Q: The target is a bacterial nuclear transport factor 2 family protein, with this sequence: MNTAEGVLDLHRVAINDRDLEAYRATMHFPFTYQNYSGVALTIATAADVGSAAQLPWNIILRSDPKWRQTTFDTVEAVARSVSSAVFKVRFRRIDDGGRASGAYQAIWIATFRDGRWGIQFRHNLGLEEA

The starting nanobody, numbered sequentially like the target, is: QVQLVESGGGLVQAGGSLRLSCAASGSISGIYKMGWYRQAPGKERELVAAIFSFVSITYYADSVKGRFTISRDNAKNTVYLQMNSLKPEDTAVYYCAARKTRERFDYWGQGTQVTVSS

All structures, and all verdicts on whether binding strengthens, weakens or holds, come from computation rather than measurement.

With the starting design as the reference, what does R99→K do? This CDR3 arginine hydrogen-bonds to the backbone of target D17 and rests against D19.

A: Predicted affinity falls. Lysine keeps the D19 contact but loses the hydrogen bond, and binder R104 loses contacts with target N16 and D17. Positive charge alone seems insufficient here.

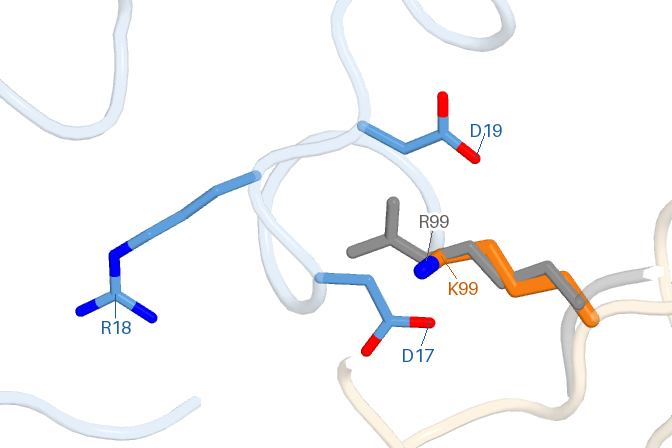
R99→K near target D17, R18 and D19, with the old side chain gray, the new one orange and target residues blue. Here and below, any dashes link polar atoms that lie close in one sampled model; the description keeps to bonds found in a majority of the models.

Q: What about Y32→I with R104→T? In CDR1, Y32 touches target L10, V13 and D19, hydrogen-bonding to D19. In CDR3, R104 hydrogen-bonds to the backbones of target N16 and R68 and lies against D17 and R18.

A: Computed binding drops sharply, and no reliable pose emerges. Both replacements are shorter and may miss the old partners, but their effects cannot be separated.

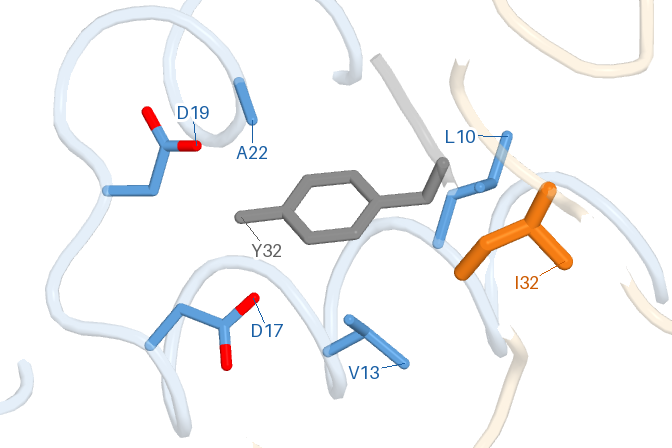
Y32→I with target L10, V13, D17, D19 and A22.

Q: And R104→Y alone, at that same site along target N16 to R18?

A: It is predicted to impair binding, leaving the nanobody's placement uncertain. A rigid aromatic ring may fit poorly where the flexible arginine lies.

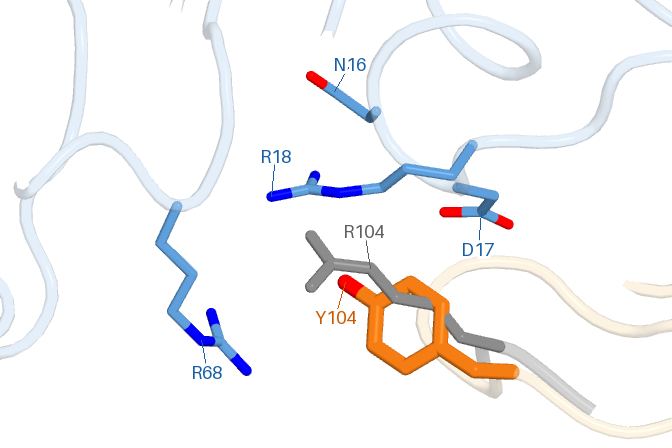
R104→Y with target N16, D17, R18 and R68.

Q: How does K33→H with I57→M fare? K33 in CDR1 forms salt bridges with target D19 and E21, while I57 in CDR2 contacts A25 and T26.

A: The pair is predicted to be very damaging, with no trustworthy pose. Histidine is shorter and mostly uncharged, so it probably cannot sustain the salt bridges, though methionine may contribute too.

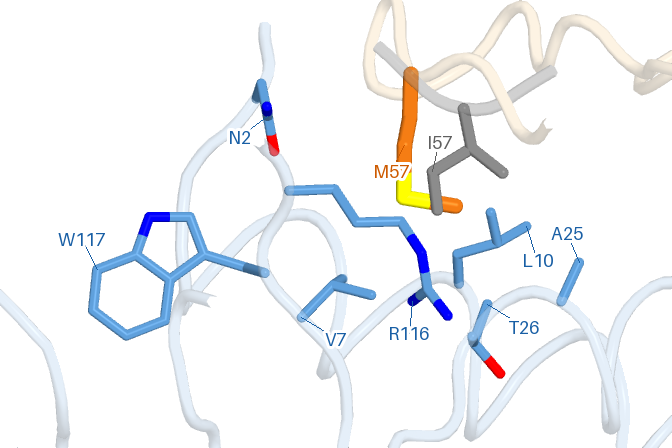
I57→M with target N2, V7, L10, A25, T26, R116 and W117.

Q: What if K33→R faces those acidic target residues instead?

A: Predicted affinity is about unchanged, so the reference stays. Arginine bridges to D19 and merely touches E21, while binder I57 and T101 lose contact with target A25 and V13, respectively. Keeping the charge probably preserves what matters most.

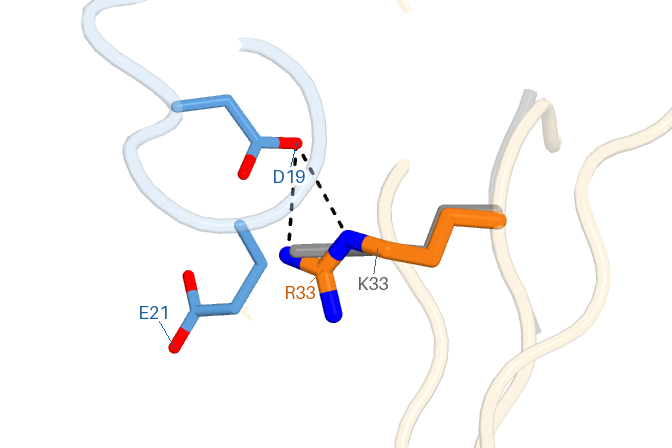
K33→R with target D19 and E21.

Q: What happens with R99→N, replacing the arginine that reaches the target's D17 backbone?

A: Computed binding goes down steeply, and the pose becomes unreliable. Asparagine is neutral and likely too short to reach this acidic loop.

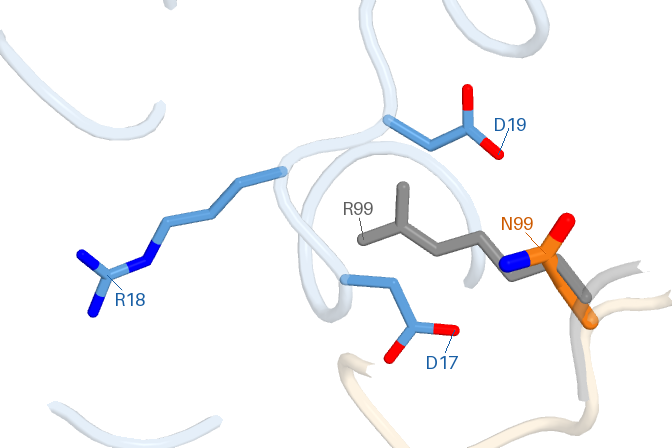
R99→N with target D17, R18 and D19.

Q: How about R104→Q, where arginine supplies both backbone hydrogen bonds and packing?

A: This is predicted to diminish binding. Glutamine only grazes target N16, D17 and R18, and binder R102 loses its hydrogen bond to target Q69. Apparently glutamine replaces neither role.

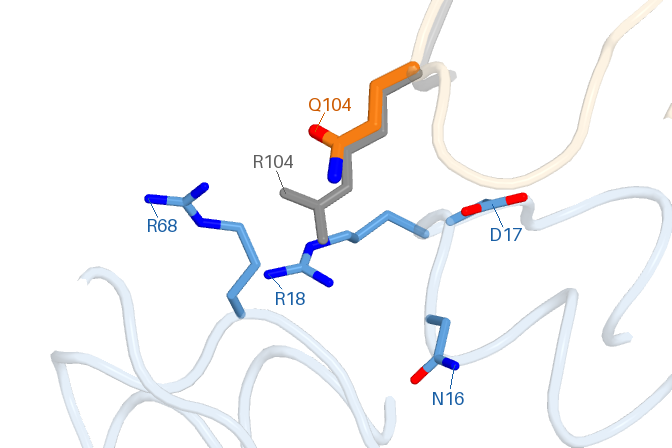
R104→Q with target N16, D17, R18 and R68.

Q: What does Y32→N with F52→V do? Y32 spans target L10, V13 and D19, and F52 in CDR2 sits against L10, A22 and A25.

A: Predicted affinity falls a long way, and no credible pose remains. Shrinking both side chains may leave the hydrophobic patch around L10 uncovered, though neither can be singled out.

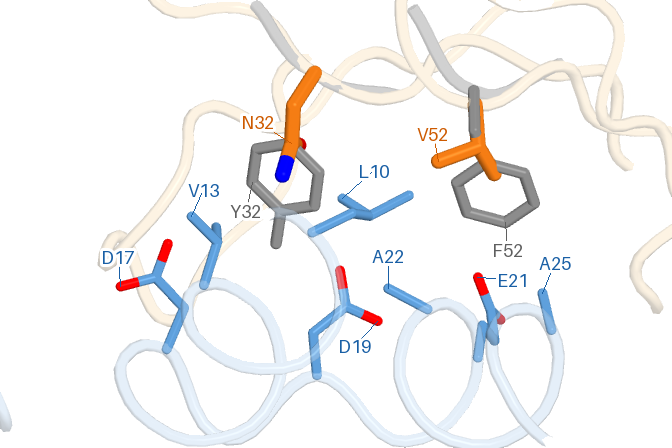
Y32→N and F52→V, overlaid on the reference pose, with target L10, V13, D17, D19, E21, A22 and A25.

Q: And Y32→E by itself, replacing the ring that hydrogen-bonds to target D19?

A: It is predicted to impair binding severely, with no dependable pose. Glutamate would put negative charge beside D19 and cover L10 and V13 poorly, which suggests why tyrosine suits this spot.

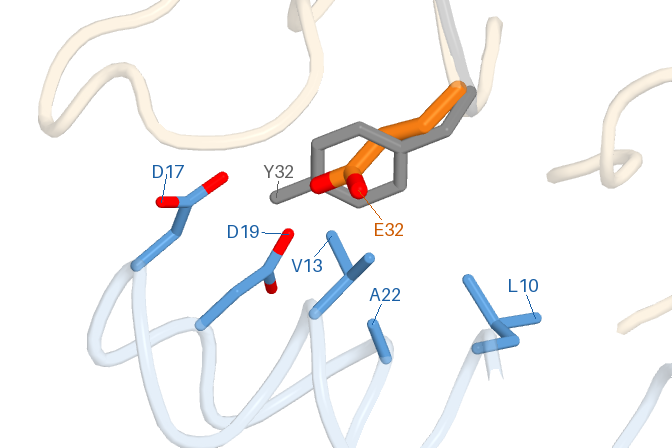
Y32→E, overlaid on the reference pose, with target L10, V13, D17, D19 and A22.

Q: What about R102→G in CDR3? Its backbone hydrogen-bonds to target D17 and its side chain to Q69.

A: Computed binding goes up substantially, and this variant becomes the reference. The D17 bond survives and the Q69 bond disappears, so the contacts alone don't explain the gain. Glycine may let the loop bend more comfortably.

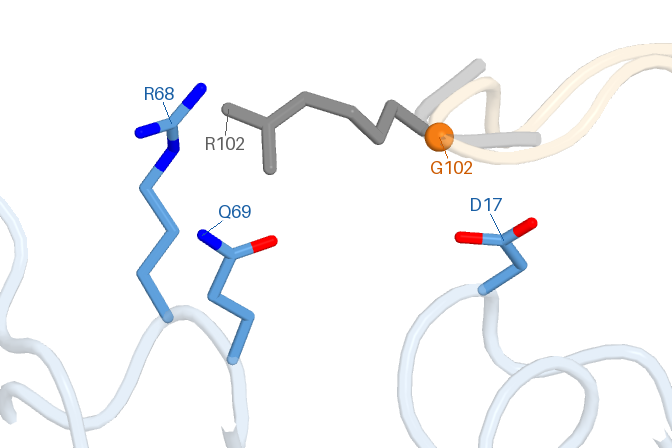
R102→G with target D17, R68 and Q69.

Q: With G102 in place, how does F52→N with R99→Q do? F52 now touches target L10, E21, A22 and A25, and R99 still holds D17 and D19.

A: The combination is predicted to be highly damaging, and its pose is unresolved. It removes both a hydrophobic ring and a positive charge, and either loss could be responsible.

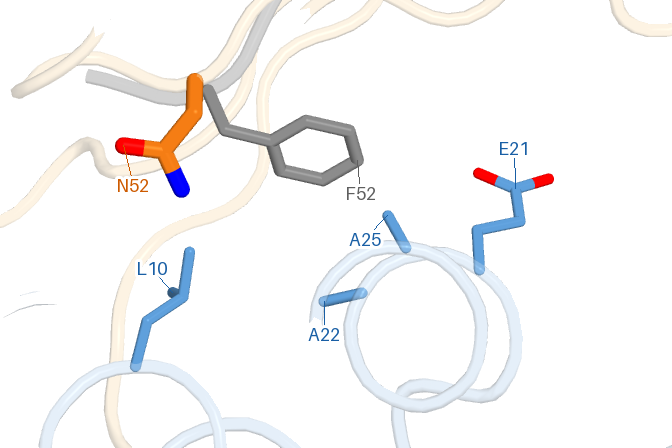
F52→N, overlaid on the reference pose, with target L10, E21, A22 and A25.

Q: What about R99→K, again at target D17 and D19, together with T101→R? T101 in CDR3 rests on target V13.

A: Predicted affinity falls markedly. K99 again keeps only the D19 contact. R101 retains V13 and forms a salt bridge with target D9, but approaches positively charged R12. That repulsion may compound the lost hydrogen bond.

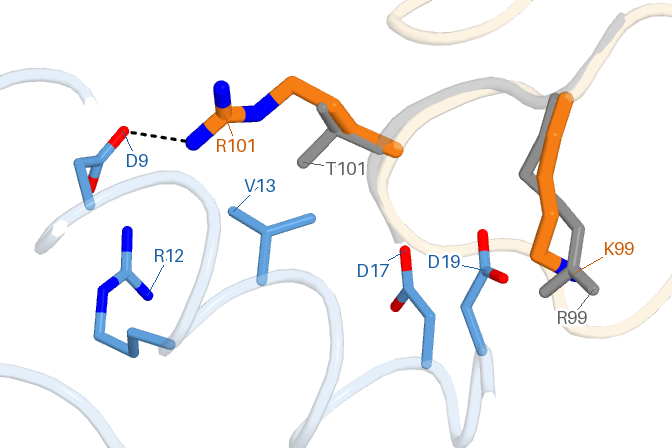
T101→R and R99→K with target D9, R12, V13, D17 and D19.

Q: And R104→L? Besides its hydrogen bonds and packing, the arginine sits near the like charge of target R18.

A: It is predicted to be tolerated, with no clear gain, and is not kept. Leucine packs against target D17 and R18 without the hydrogen bonds, and binder R99 gains a salt bridge to D19. Retained packing and less repulsion may offset the loss.

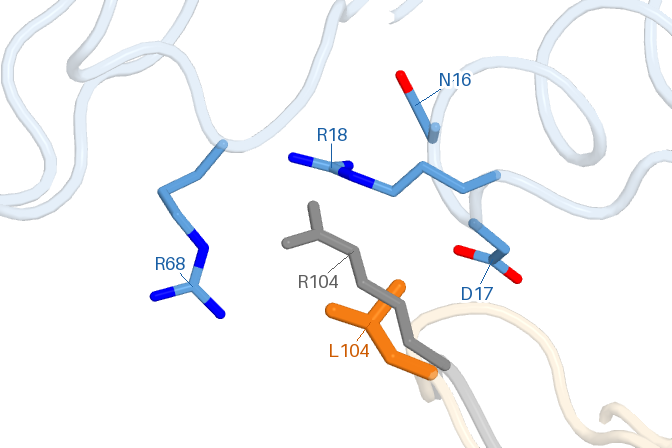
R104→L with target N16, D17, R18 and R68.

Q: What does T101→G do to the threonine lying against target V13?

A: Computed binding goes down. Glycine scarcely reaches V13 or D17, so threonine's modest hydrophobic contact appears useful.

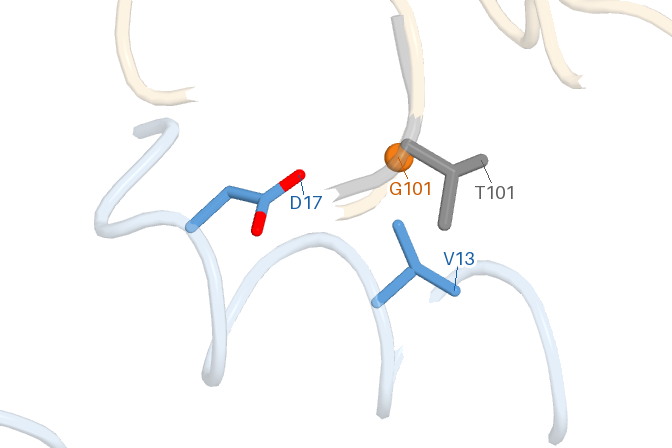
T101→G with target V13 and D17.

Q: How does F52→L with S56→D fare in CDR2? F52 covers target L10, E21, A22 and A25, and S56 touches N2.

A: The pair is predicted to boost binding greatly and is carried into the reference. L52 contacts L10 and A22, and D56 hydrogen-bonds to the backbone of target M1.

Elsewhere, binder Y59 gains a hydrogen bond to target E21, Y37 adds packing there, and the V55 backbone bonds to target N2. Binder L47 leaves E21, and I57 leaves A25 and T26. The loop seems to settle differently, but neither substitution can be credited alone.

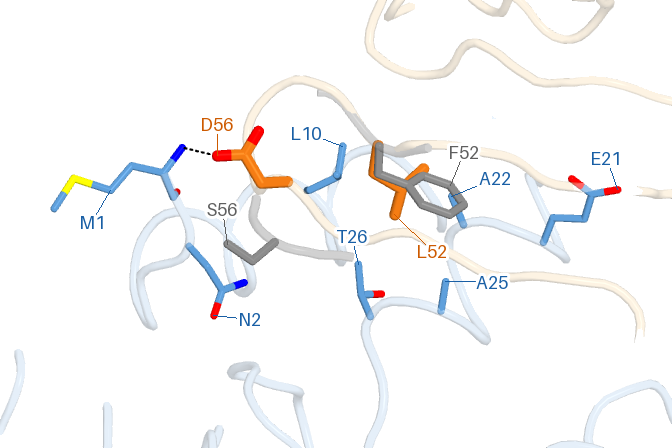
F52→L and S56→D with target M1, N2, L10, E21, A22, A25 and T26.

Q: What about F105→S, at a CDR3 position with no consistent target contact?

A: Predicted affinity holds roughly level, and the reference is unchanged. Serine makes no lasting contact either, which probably explains the indifference.

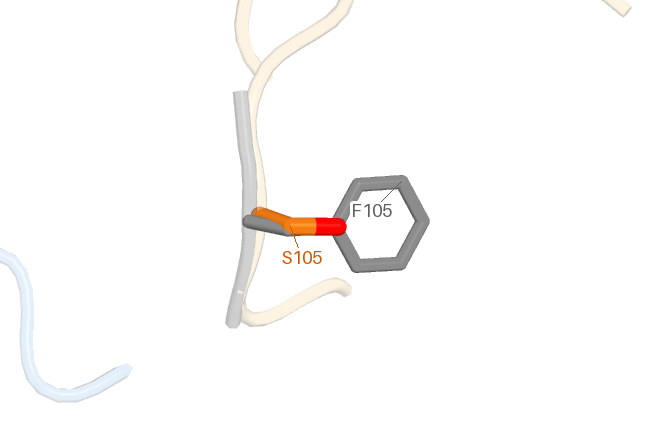
F105→S, with no target residue near enough to draw.

Q: And K33→A with R104→D? K33 bridges target D19 and E21, while R104 lies along N16, D17, R18 and R68.

A: This is predicted to diminish binding drastically, with no convincing pose. Alanine cannot form the salt bridges, and aspartate, despite the nearby target arginines, may be repelled by D17. Their shares are unclear.

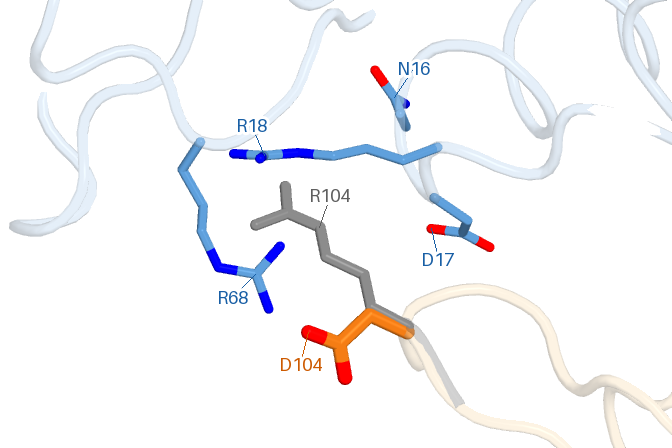
R104→D, overlaid on the reference pose, with target N16, D17, R18 and R68.

Q: What happens with R99→Y and E103→Q? R99 engages target D17 and D19, while E103 in CDR3 only brushes D17.

A: Computed binding goes far down. Neither new residue keeps a stable target contact. Binder I57 regains target A25, but V55 and D56 lose their bonds to the target's N-terminus, and Y37 its packing on E21. Losing R99 is the likelier cause, given the earlier substitutions there.

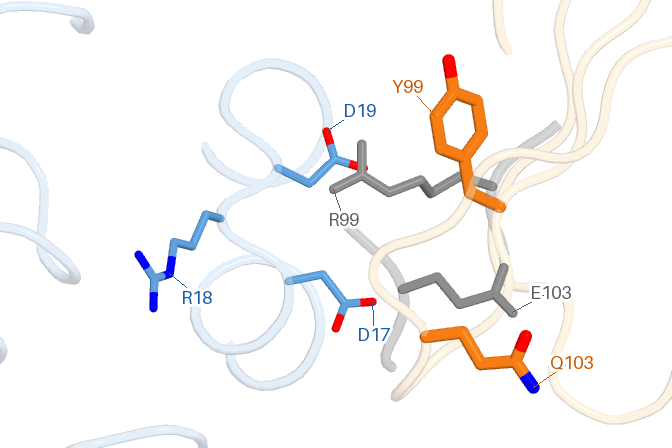
R99→Y and E103→Q with target D17, R18 and D19.

Q: Which design is best overall?

A: The one carrying F52→L, S56→D and R102→G, which has a confidently modelled interface and is predicted to bind far better than the start. Its sequence is: QVQLVESGGGLVQAGGSLRLSCAASGSISGIYKMGWYRQAPGKERELVAAILSFVDITYYADSVKGRFTISRDNAKNTVYLQMNSLKPEDTAVYYCAARKTGERFDYWGQGTQVTVSS

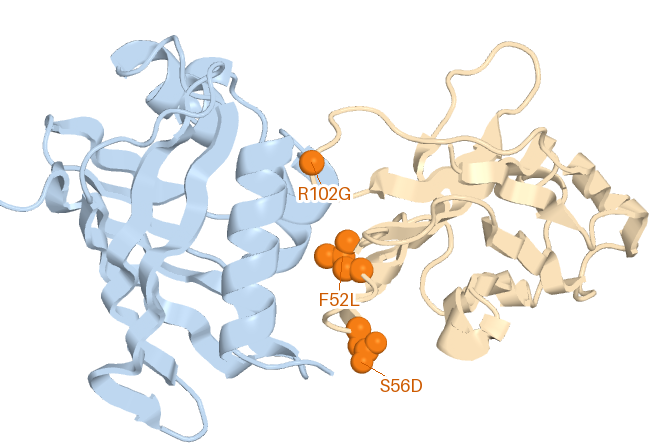
The final complex, with the target pale blue, the binder pale orange and side chains that differ from the start as orange spheres.

Q: What does this target want from a binder?

A: The predictions favor a well-matched surface for the target's acidic D17, D19 and E21: arginine at binder position 99, lysine or arginine at 33, and tyrosines at 37 and 59 hydrogen-bonding to E21. The target's hydrophobic L10, V13 and A22 suit cover from Y32, L52, V55 and T101, with L52 favored alongside D56, which reaches the target's N-terminus. Glycine is preferred to arginine at 102, where the backbone binds D17. Position 104 accepts arginine or leucine, and 105 tolerates serine.

The predictions argue against replacing R99, even with lysine, and against glutamate at 32, glycine at 101, and tyrosine or glutamine at 104. Removing the charge at 33 or putting valine or asparagine at 52 also looks risky, although those substitutions appear only in pairs.